User: The target is the osmotically inducible protein OsmC from Methanospirillum: MNDSVSKIVECTIDEDKMSENDVQITLTQVDDLCFEATTVSGNKFFVEASAGFGGTGNNPSPLAHFLGALGGCTLIKTKLELVKKGVNCESVSVQLIGTQREIPPHVFETIHLSFTLKGKLEEKVVFETIKEVISLNCPVAVMIGKAVPLTWDYKIVGQNDES

The starting minibinder is: QRRLAEQLRERLGALPVPLDRVERALRLGFQAEQVEELVEAREDEEGWYIRFKLKNGEYRTIFVQKQ

Structure prediction before any mutation:
Amino acid sequence: MNDSVSKIVECTIDEDKMSENDVQITLTQVDDLCFEATTVSGNKFFVEASAGFGGTGNNPSPLAHFLGALGGCTLIKTKLELVKKGVNCESVSVQLIGTQREIPPHVFETIHLSFTLKGKLEEKVVFETIKEVISLNCPVAVMIGKAVPLTWDYKIVGQNDES
Amino acid sequence: QRRLAEQLRERLGALPVPLDRVERALRLGFQAEQVEELVEAREDEEGWYIRFKLKNGEYRTIFVQKQ
Repeated sequence: MNDSVSKIVECTIDEDKMSENDVQITLTQVDDLCFEATTVSGNKFFVEASAGFGGTGNNPSPLAHFLGALGGCTLIKTKLELVKKGVNCESVSVQLIGTQREIPPHVFETIHLSFTLKGKLEEKVVFETIKEVISLNCPVAVMIGKAVPLTWDYKIVGQNDES
Repeated sequence: QRRLAEQLRERLGALPVPLDRVERALRLGFQAEQVEELVEAREDEEGWYIRFKLKNGEYRTIFVQKQ
């Protein structure tokens, strides 16, 4: 008897609804105000209302994820662009501080990004790379920058200080 | 803080940079550090470049993005 058809259908992922340019994420409720996000690749993370709005405090808020996406995109693009320029950067990190408006909705009035780069780096190369990333190369920064004023700074720390 | 705001107004007054954004970026970016002087300020298509010398001798730069 033909038993292979049912297995094939059950194992097949329906991908005909997505194009190469589509990015998909699905969120499902896992608690009162907590949602599990699942990417197409199956990776997961949680989004929860902040503790002041009824969440448990155990999972990042939407605004924390918003800042995380901006930070992550700018870090990734900065590292990749430095590699393209043949520049050896030991590490890169960023601190983001978003300042919320006092009246509802409490949008970010501004977001400031403070980059720290470790390595033997020329300041002009670092500055121009970050400016290119935020203004041109990072889609998250380009999108957010249309709506939220961005400011940033950078600091270069060298490994030679310990030799 | 009020003294730093007066210095910024005097030195940046000819540039169309939002002064409150500069002051906020300074506080958030350098935090407890103290600025000795403003060294350079210029404008380009993407925003405003503003460079400071700190009391510890370090030079630091903030950038204010245009929207």

Where do they meet?

Model: The binder's third strand pairs with the target's edge strand around Trp152. Its second helix lies across the target's sheet, near Thr110 and His112, while other side chains reach a target helix carrying Phe127 and Lys131. In what follows, residues numbered up to 67 are the binder's, and higher numbers are the target's. All structures and changes in binding come from computation, not measurement.

User: The first round is L28M/I62V. Leu28, in the second helix, rests on Ile97 and His112, while Ile62, in the third strand, grazes Trp152 and Asp153. What happens?

Model: The predicted loss is large, and the model finds no reliable placement for the binder. Both substitutions are chemically mild, and there are no new contacts to explain the result.

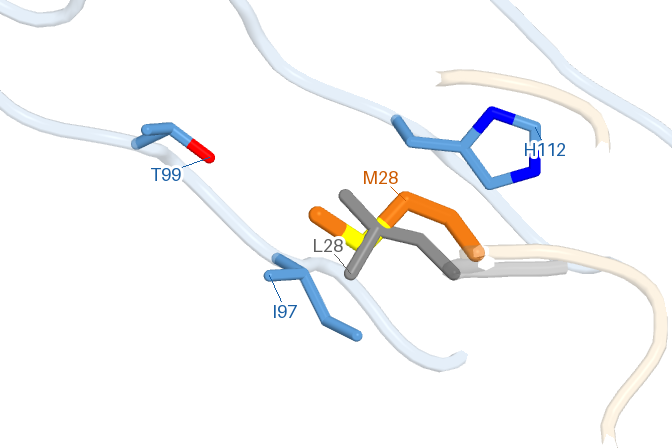
L28M near the target's Ile97 and His112, with the old side chain gray, the new one orange and target residues blue. Only one of the repeated predictions is pictured each time, with dashes for its possible hydrogen bonds; the description keeps to bonds found in a majority of the models.

User: What about T61L/F63Q, both in the third strand? Thr61 touches Tyr154. Phe63 sits among Phe127, Lys131 and Trp152, and its backbone hydrogen-bonds to Trp152.

Model: The calculation strongly disfavors it, leaving the pose uncertain. Glutamine probably cannot replace a ring between aromatic neighbors, though Leu61 may contribute. The starting design stays.

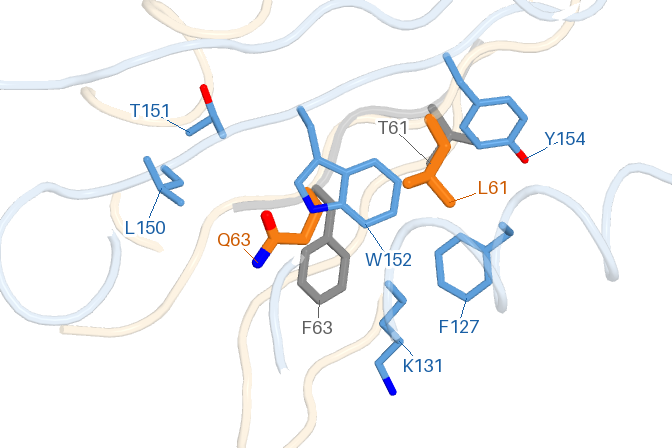
T61L/F63Q with the target's Phe127, Lys131, Trp152 and Tyr154.

User: And G29D/F30W, in the second helix? Gly29 skims His112, Ser114 and Asp153, and Phe30 leans on Asp153.

Model: By the model, this is far less likely to bind, with no dependable pose. Asp29 could repel Asp153, or the larger tryptophan might not fit.

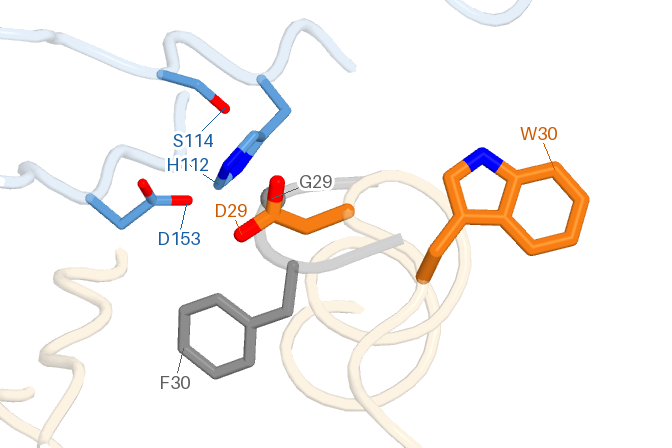
G29D/F30W beside the target's His112, Ser114 and Asp153.

User: Next is R24K/V64L. Arg24, in the second helix, touches Thr99 and hydrogen-bonds to Thr110. Val64, in the third strand, meets Thr151.

Model: The modelled interaction gets much weaker. Lys24 keeps Thr99 but loses the hydrogen bond. Leu64 still meets Thr151, but neighboring Gln65 loses its hydrogen bond to Ser135. Arginine's reach and valine's preference for strands may both matter.

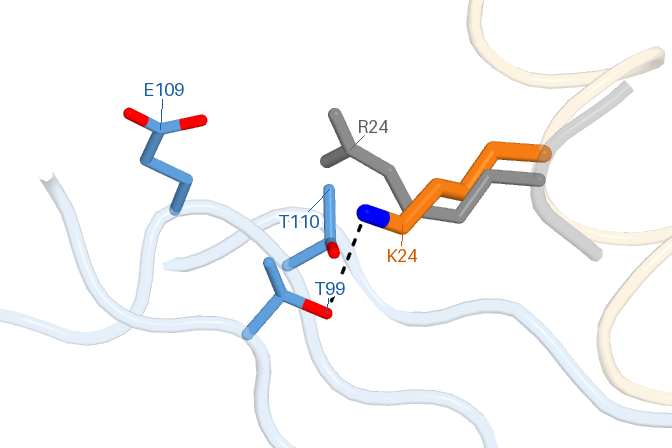
R24K near the target's Thr99, Glu109 and Thr110.

User: How does E46F/F63Y fare? Glu46, in a loop, touches Ser135 and forms a salt bridge with Lys131. Phe63 lies against Phe127, Lys131 and Trp152.

Model: It brings a predicted gain and becomes the best design so far. Phe46 gives up the salt bridge but lies against Ser135 and Leu136, while Tyr63 preserves the old ring's contacts and strand pairing. Covering nonpolar Leu136 plausibly helps, although the two substitutions cannot be separated.

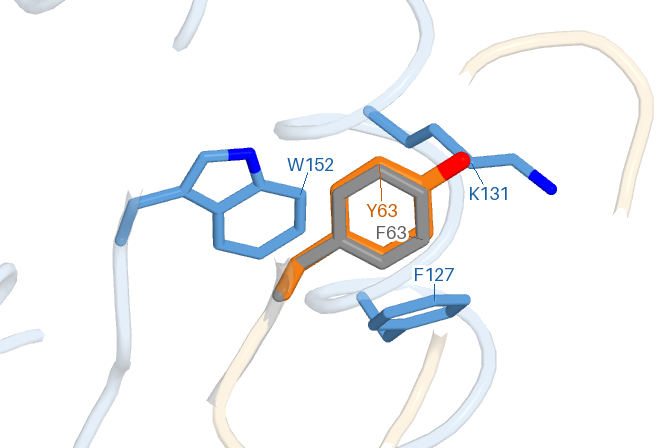
F63Y among the target's Phe127, Lys131 and Trp152.

User: From that design, what does A25L/V64Y do? Ala25, in the second helix, and Val64 both touch Thr151.

Model: It is computed to be highly unfavorable. Both replacements keep Thr151, and Leu25 also reaches His112, but Leu28 leaves His112 and Arg24 loses its hydrogen bond to Thr110. The added bulk may displace the helix.

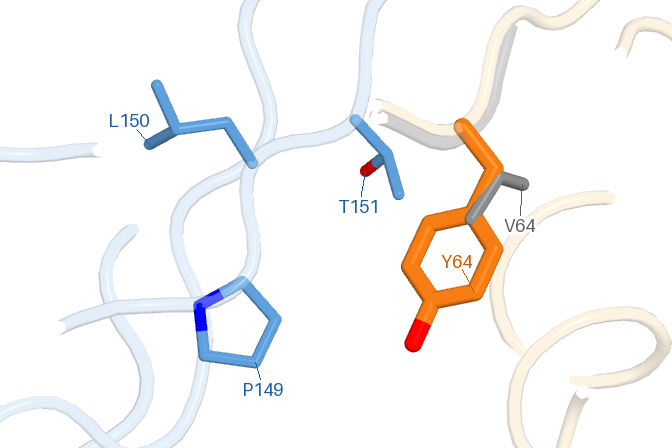
V64Y beside the target's Pro149, Leu150 and Thr151.

User: Then A25V/D44E? Ala25 rests on Thr151, and Asp44, in the first strand, forms a salt bridge with Lys131.

Model: The modelled interaction weakens. Glu44 retains the salt bridge, but Val25 trades Thr151 for His112, and the same Arg24 and Leu28 contacts disappear. That suggests little spare room at position 25.

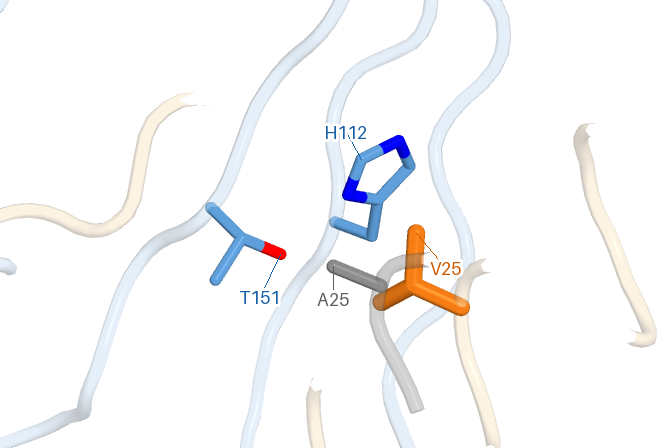
A25V with the target's His112 and Thr151.

User: Now A5I/Q31G. Ala5 is in the first helix and Gln31 in a loop, and neither has a lasting target contact in the best design so far.

Model: The calculation favors this pair, which is carried forward alongside Phe46 and Tyr63. Neither new residue holds on to the target, so contacts don't explain the gain. An effect on the binder's own fold is possible.

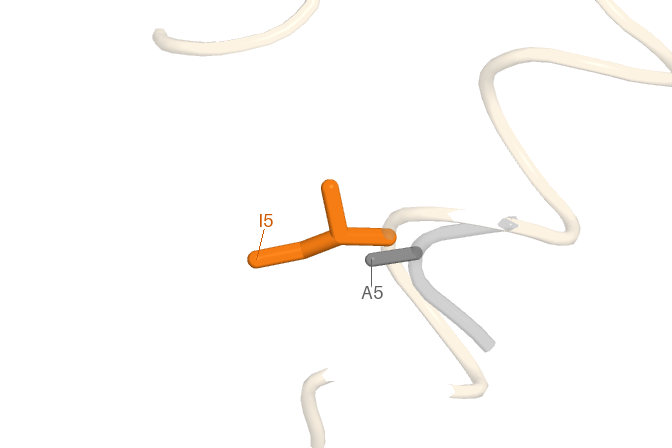
A5I, with no target residue close enough to be drawn.

User: What follows from R51Y/Q67Y? Arg51, in the second strand, forms a salt bridge with Glu123, and the terminal Gln67 touches Pro149.

Model: The binder is less likely to bind, by the model. Tyr51 has no lasting partner, and Tyr67 only brushes Gly145. Both rings seem to give up an interaction while offering little in return.

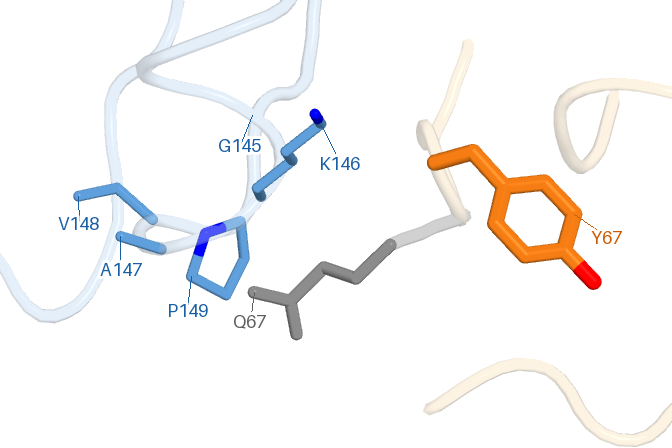
Q67Y by the target's stretch from Gly145 to Pro149.

User: And G29A/A32M? Gly29 passes close to His112, Ser114 and Asp153, while Ala32, in a loop, has no regular target partner.

Model: Predicted binding is about the same, so neither is kept. Ala29 meets Asp153 as Phe30 lets go of it, and Met32 finds no partner. Arg24's hydrogen bond to Thr110 also disappears, so losing that alone need not be costly.

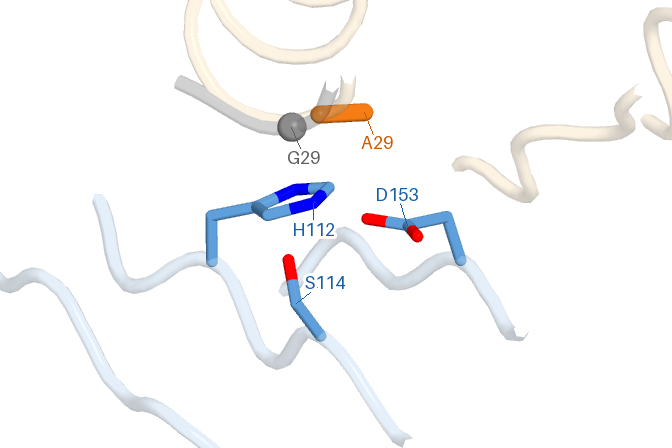
G29A near the target's His112, Ser114 and Asp153.

User: Consider A25N/F46R. Ala25 touches Thr151, and Phe46 now covers Lys131, Ser135 and Leu136.

Model: A large loss is predicted. Asn25 moves to His112, and Arg21 and Arg24 change contacts, suggesting a shifted helix. Arg46 keeps Ser135 and Leu136 but leaves Lys131, whose positive charge may repel it.

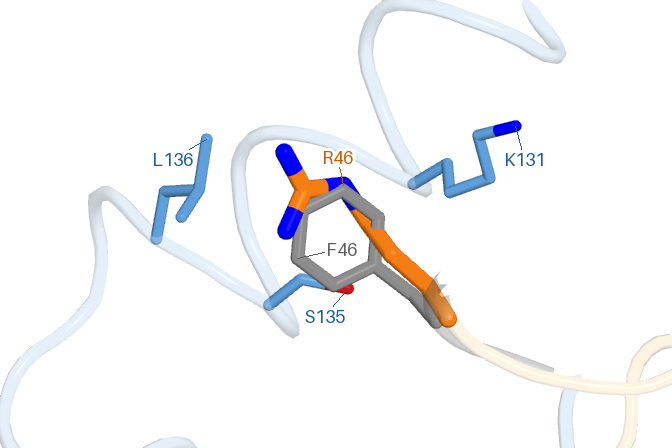
F46R beside the target's Lys131, Ser135 and Leu136.

User: What about L28D/T61V? Leu28 lies on Ile97 and His112, and Thr61 on Tyr154.

Model: The calculation shows little change, and the best design so far stands. Asp28 keeps both partners, Val61 adds Phe127, and Arg27 hydrogen-bonds to Thr99, while Arg51's salt bridge goes. Gains and losses may cancel, but position 28 apparently need not be hydrophobic.

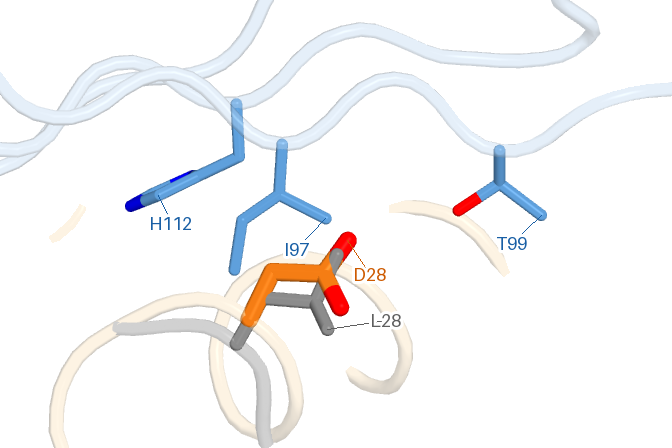
L28D with the target's Ile97, Thr99 and His112.

User: Next comes G29S/Y49K. Gly29 grazes His112, Ser114 and Asp153, and Tyr49, in the second strand, rests against Phe127.

Model: The modelled interaction holds roughly level, and the pair is not adopted. Ser29 touches His112, and Lys49 still meets Phe127. Lysine's long hydrocarbon stem may stand in for the ring.

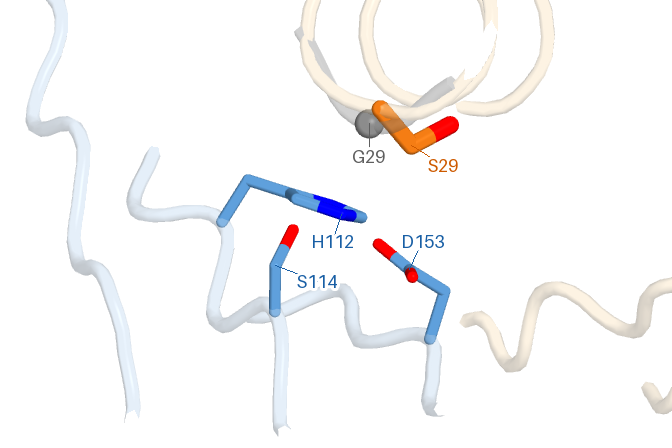
G29S next to the target's His112, Ser114 and Asp153.

User: How about R24Y/V64A? Arg24 now touches Thr99, hydrogen-bonds to Thr110 and forms a salt bridge with Glu109. Val64 meets Thr151.

Model: This is computed to be unfavorable. Tyr24 lies against both threonines but makes neither polar interaction, and Ala64 scarcely reaches Leu150 and Thr151. Lost charge pairing and looser packing are both plausible causes.

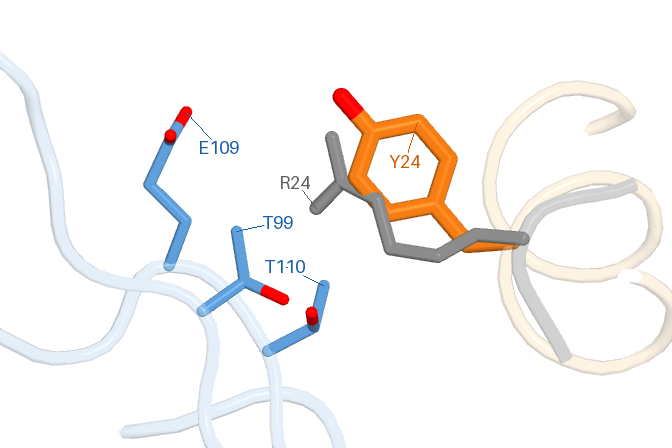
R24Y with the target's Thr99, Glu109 and Thr110.

User: And R21H/L28Y, both in the second helix? Arg21 touches Pro149, and Leu28 touches Ile97 and His112.

Model: There is no clear predicted gain or loss, so the design stays as it is. His21 adds Thr110, and Tyr28 keeps leucine's partners while hydrogen-bonding to Thr99. Since position 28 accepts such different side chains, I62V becomes the likelier suspect in the first round, though it never appears alone.

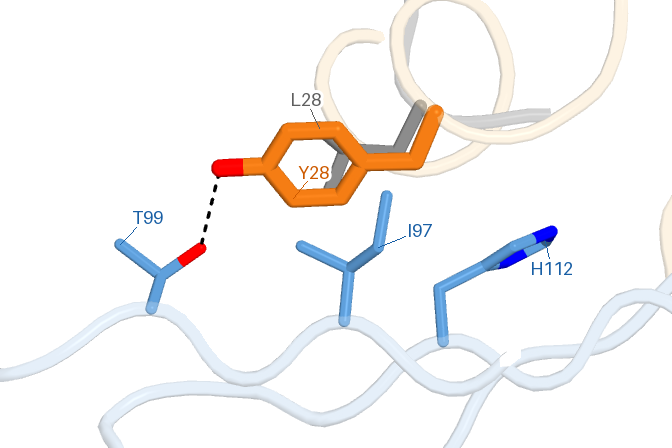
L28Y near the target's Ile97, Thr99 and His112.

User: What does D44E/Y63E do? Asp44 pairs with Lys131, and Tyr63 sits among Phe127, Lys131 and Trp152.

Model: Binding becomes far less likely, by the model, and no convincing pose emerges. Glu44 keeps the salt bridge in its earlier round, so suspicion falls on Glu63, which replaces a ring with a charge in a largely nonpolar spot.

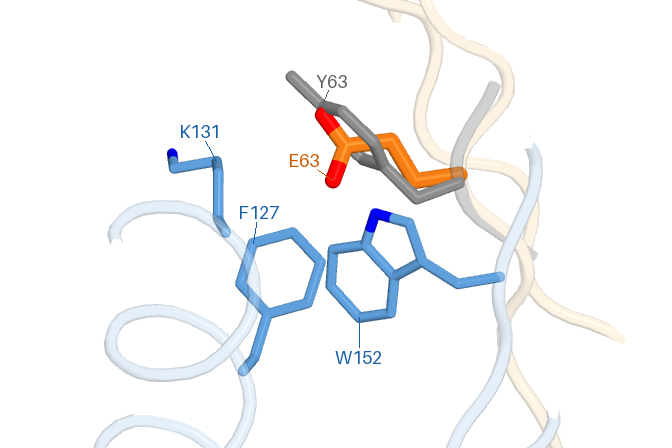
Y63E among the target's Phe127, Lys131 and Trp152.

User: Now R21P/D44W. Arg21 leans on Pro149, and Asp44 has its salt bridge to Lys131.

Model: The pair is heavily disfavored by the calculation. Pro21 touches Thr110 and Pro149, but proline can distort a helix, and Leu28 and Phe30 lose contacts. Trp44 exchanges the salt bridge for packing against Lys131 and Phe127, possibly crowding out Tyr49, which leaves Phe127.

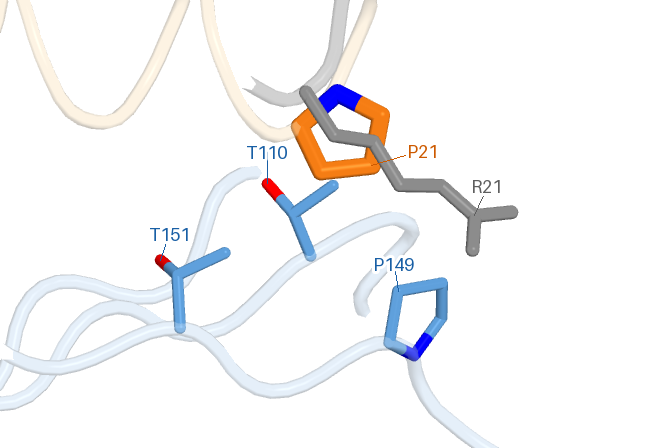
R21P by the target's Thr110, Pro149 and Thr151.

User: What about R21E/A25Y? Arg21 touches Pro149, and Ala25, one helical turn along, touches Thr151.

Model: The modelled interaction weakens sharply. Glu21 has no lasting target contact. Tyr25 reaches His112 and hydrogen-bonds to Thr110, while Leu28 and Arg24 lose those respective partners. The big ring seems to compete with its neighbors.

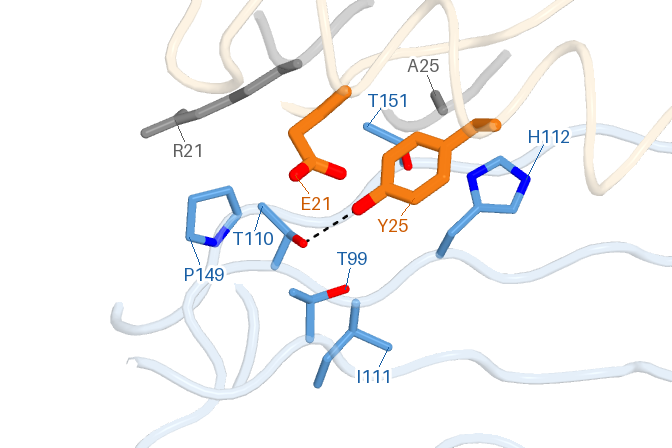
R21E/A25Y with the target's Thr110, His112, Pro149 and Thr151.

User: And A25S/Y63M? Ala25 sits against Thr151, and Tyr63 against Phe127, Lys131 and Trp152.

Model: The predicted loss is large. Ser25 stays on Thr151 and adds a hydrogen bond to it. Met63 retains the strand pairing, Lys131 and Trp152, but loses Phe127, while Thr61 shifts from Tyr154 to Phe127. The missing ring is a plausible cause, though serine may share responsibility.

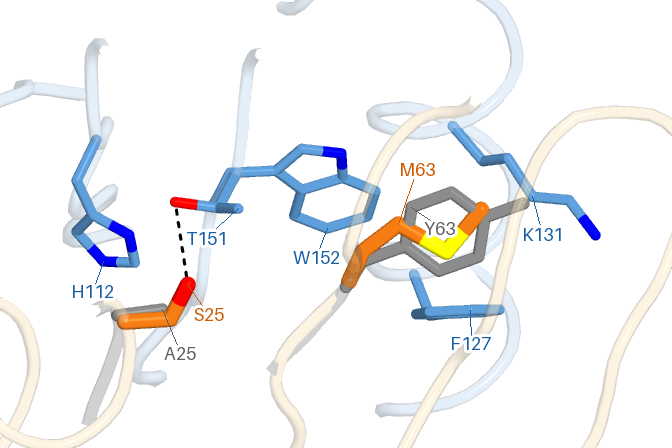
A25S/Y63M with the target's Phe127, Lys131, Thr151 and Trp152.

User: Which design comes out best overall?

Model: The one carrying A5I/Q31G/E46F/F63Y. It has a confidently modelled interface and is predicted to be more likely to bind than the start. Its sequence is: QRRLIEQLRERLGALPVPLDRVERALRLGFGAEQVEELVEAREDEFGWYIRFKLKNGEYRTIYVQKQ

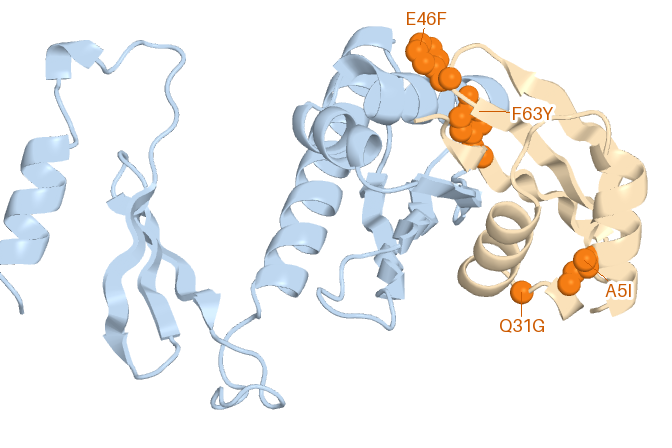
The final complex, with the target pale blue, the binder pale orange and the side chains that differ from the start as orange spheres.

User: So what does this target want from a binder?

Model: The predictions favor a strand paired with the target's edge, through backbone hydrogen bonds from position 63 to Trp152 and from Gln65 to Leu150. Position 63 suits an aromatic ring against Phe127, Lys131 and Trp152. Valine fits position 64, and phenylalanine at 46 covers Ser135 and Leu136.

On the helix, they favor small Ala25 against Thr151, and Arg24 reaching Glu109 and Thr110. Around the rim, Asp44, Arg51 and Arg60 complement the target's Lys131, Glu123 and Asp153. Positions 28 and 49 look more tolerant, and 29 accepts alanine or serine.

The calculations disfavor designs that remove the ring at 63, enlarge 25, resize 64, or put proline or glutamate at 21. Every substitution comes paired with another, so these preferences for single positions remain inferences.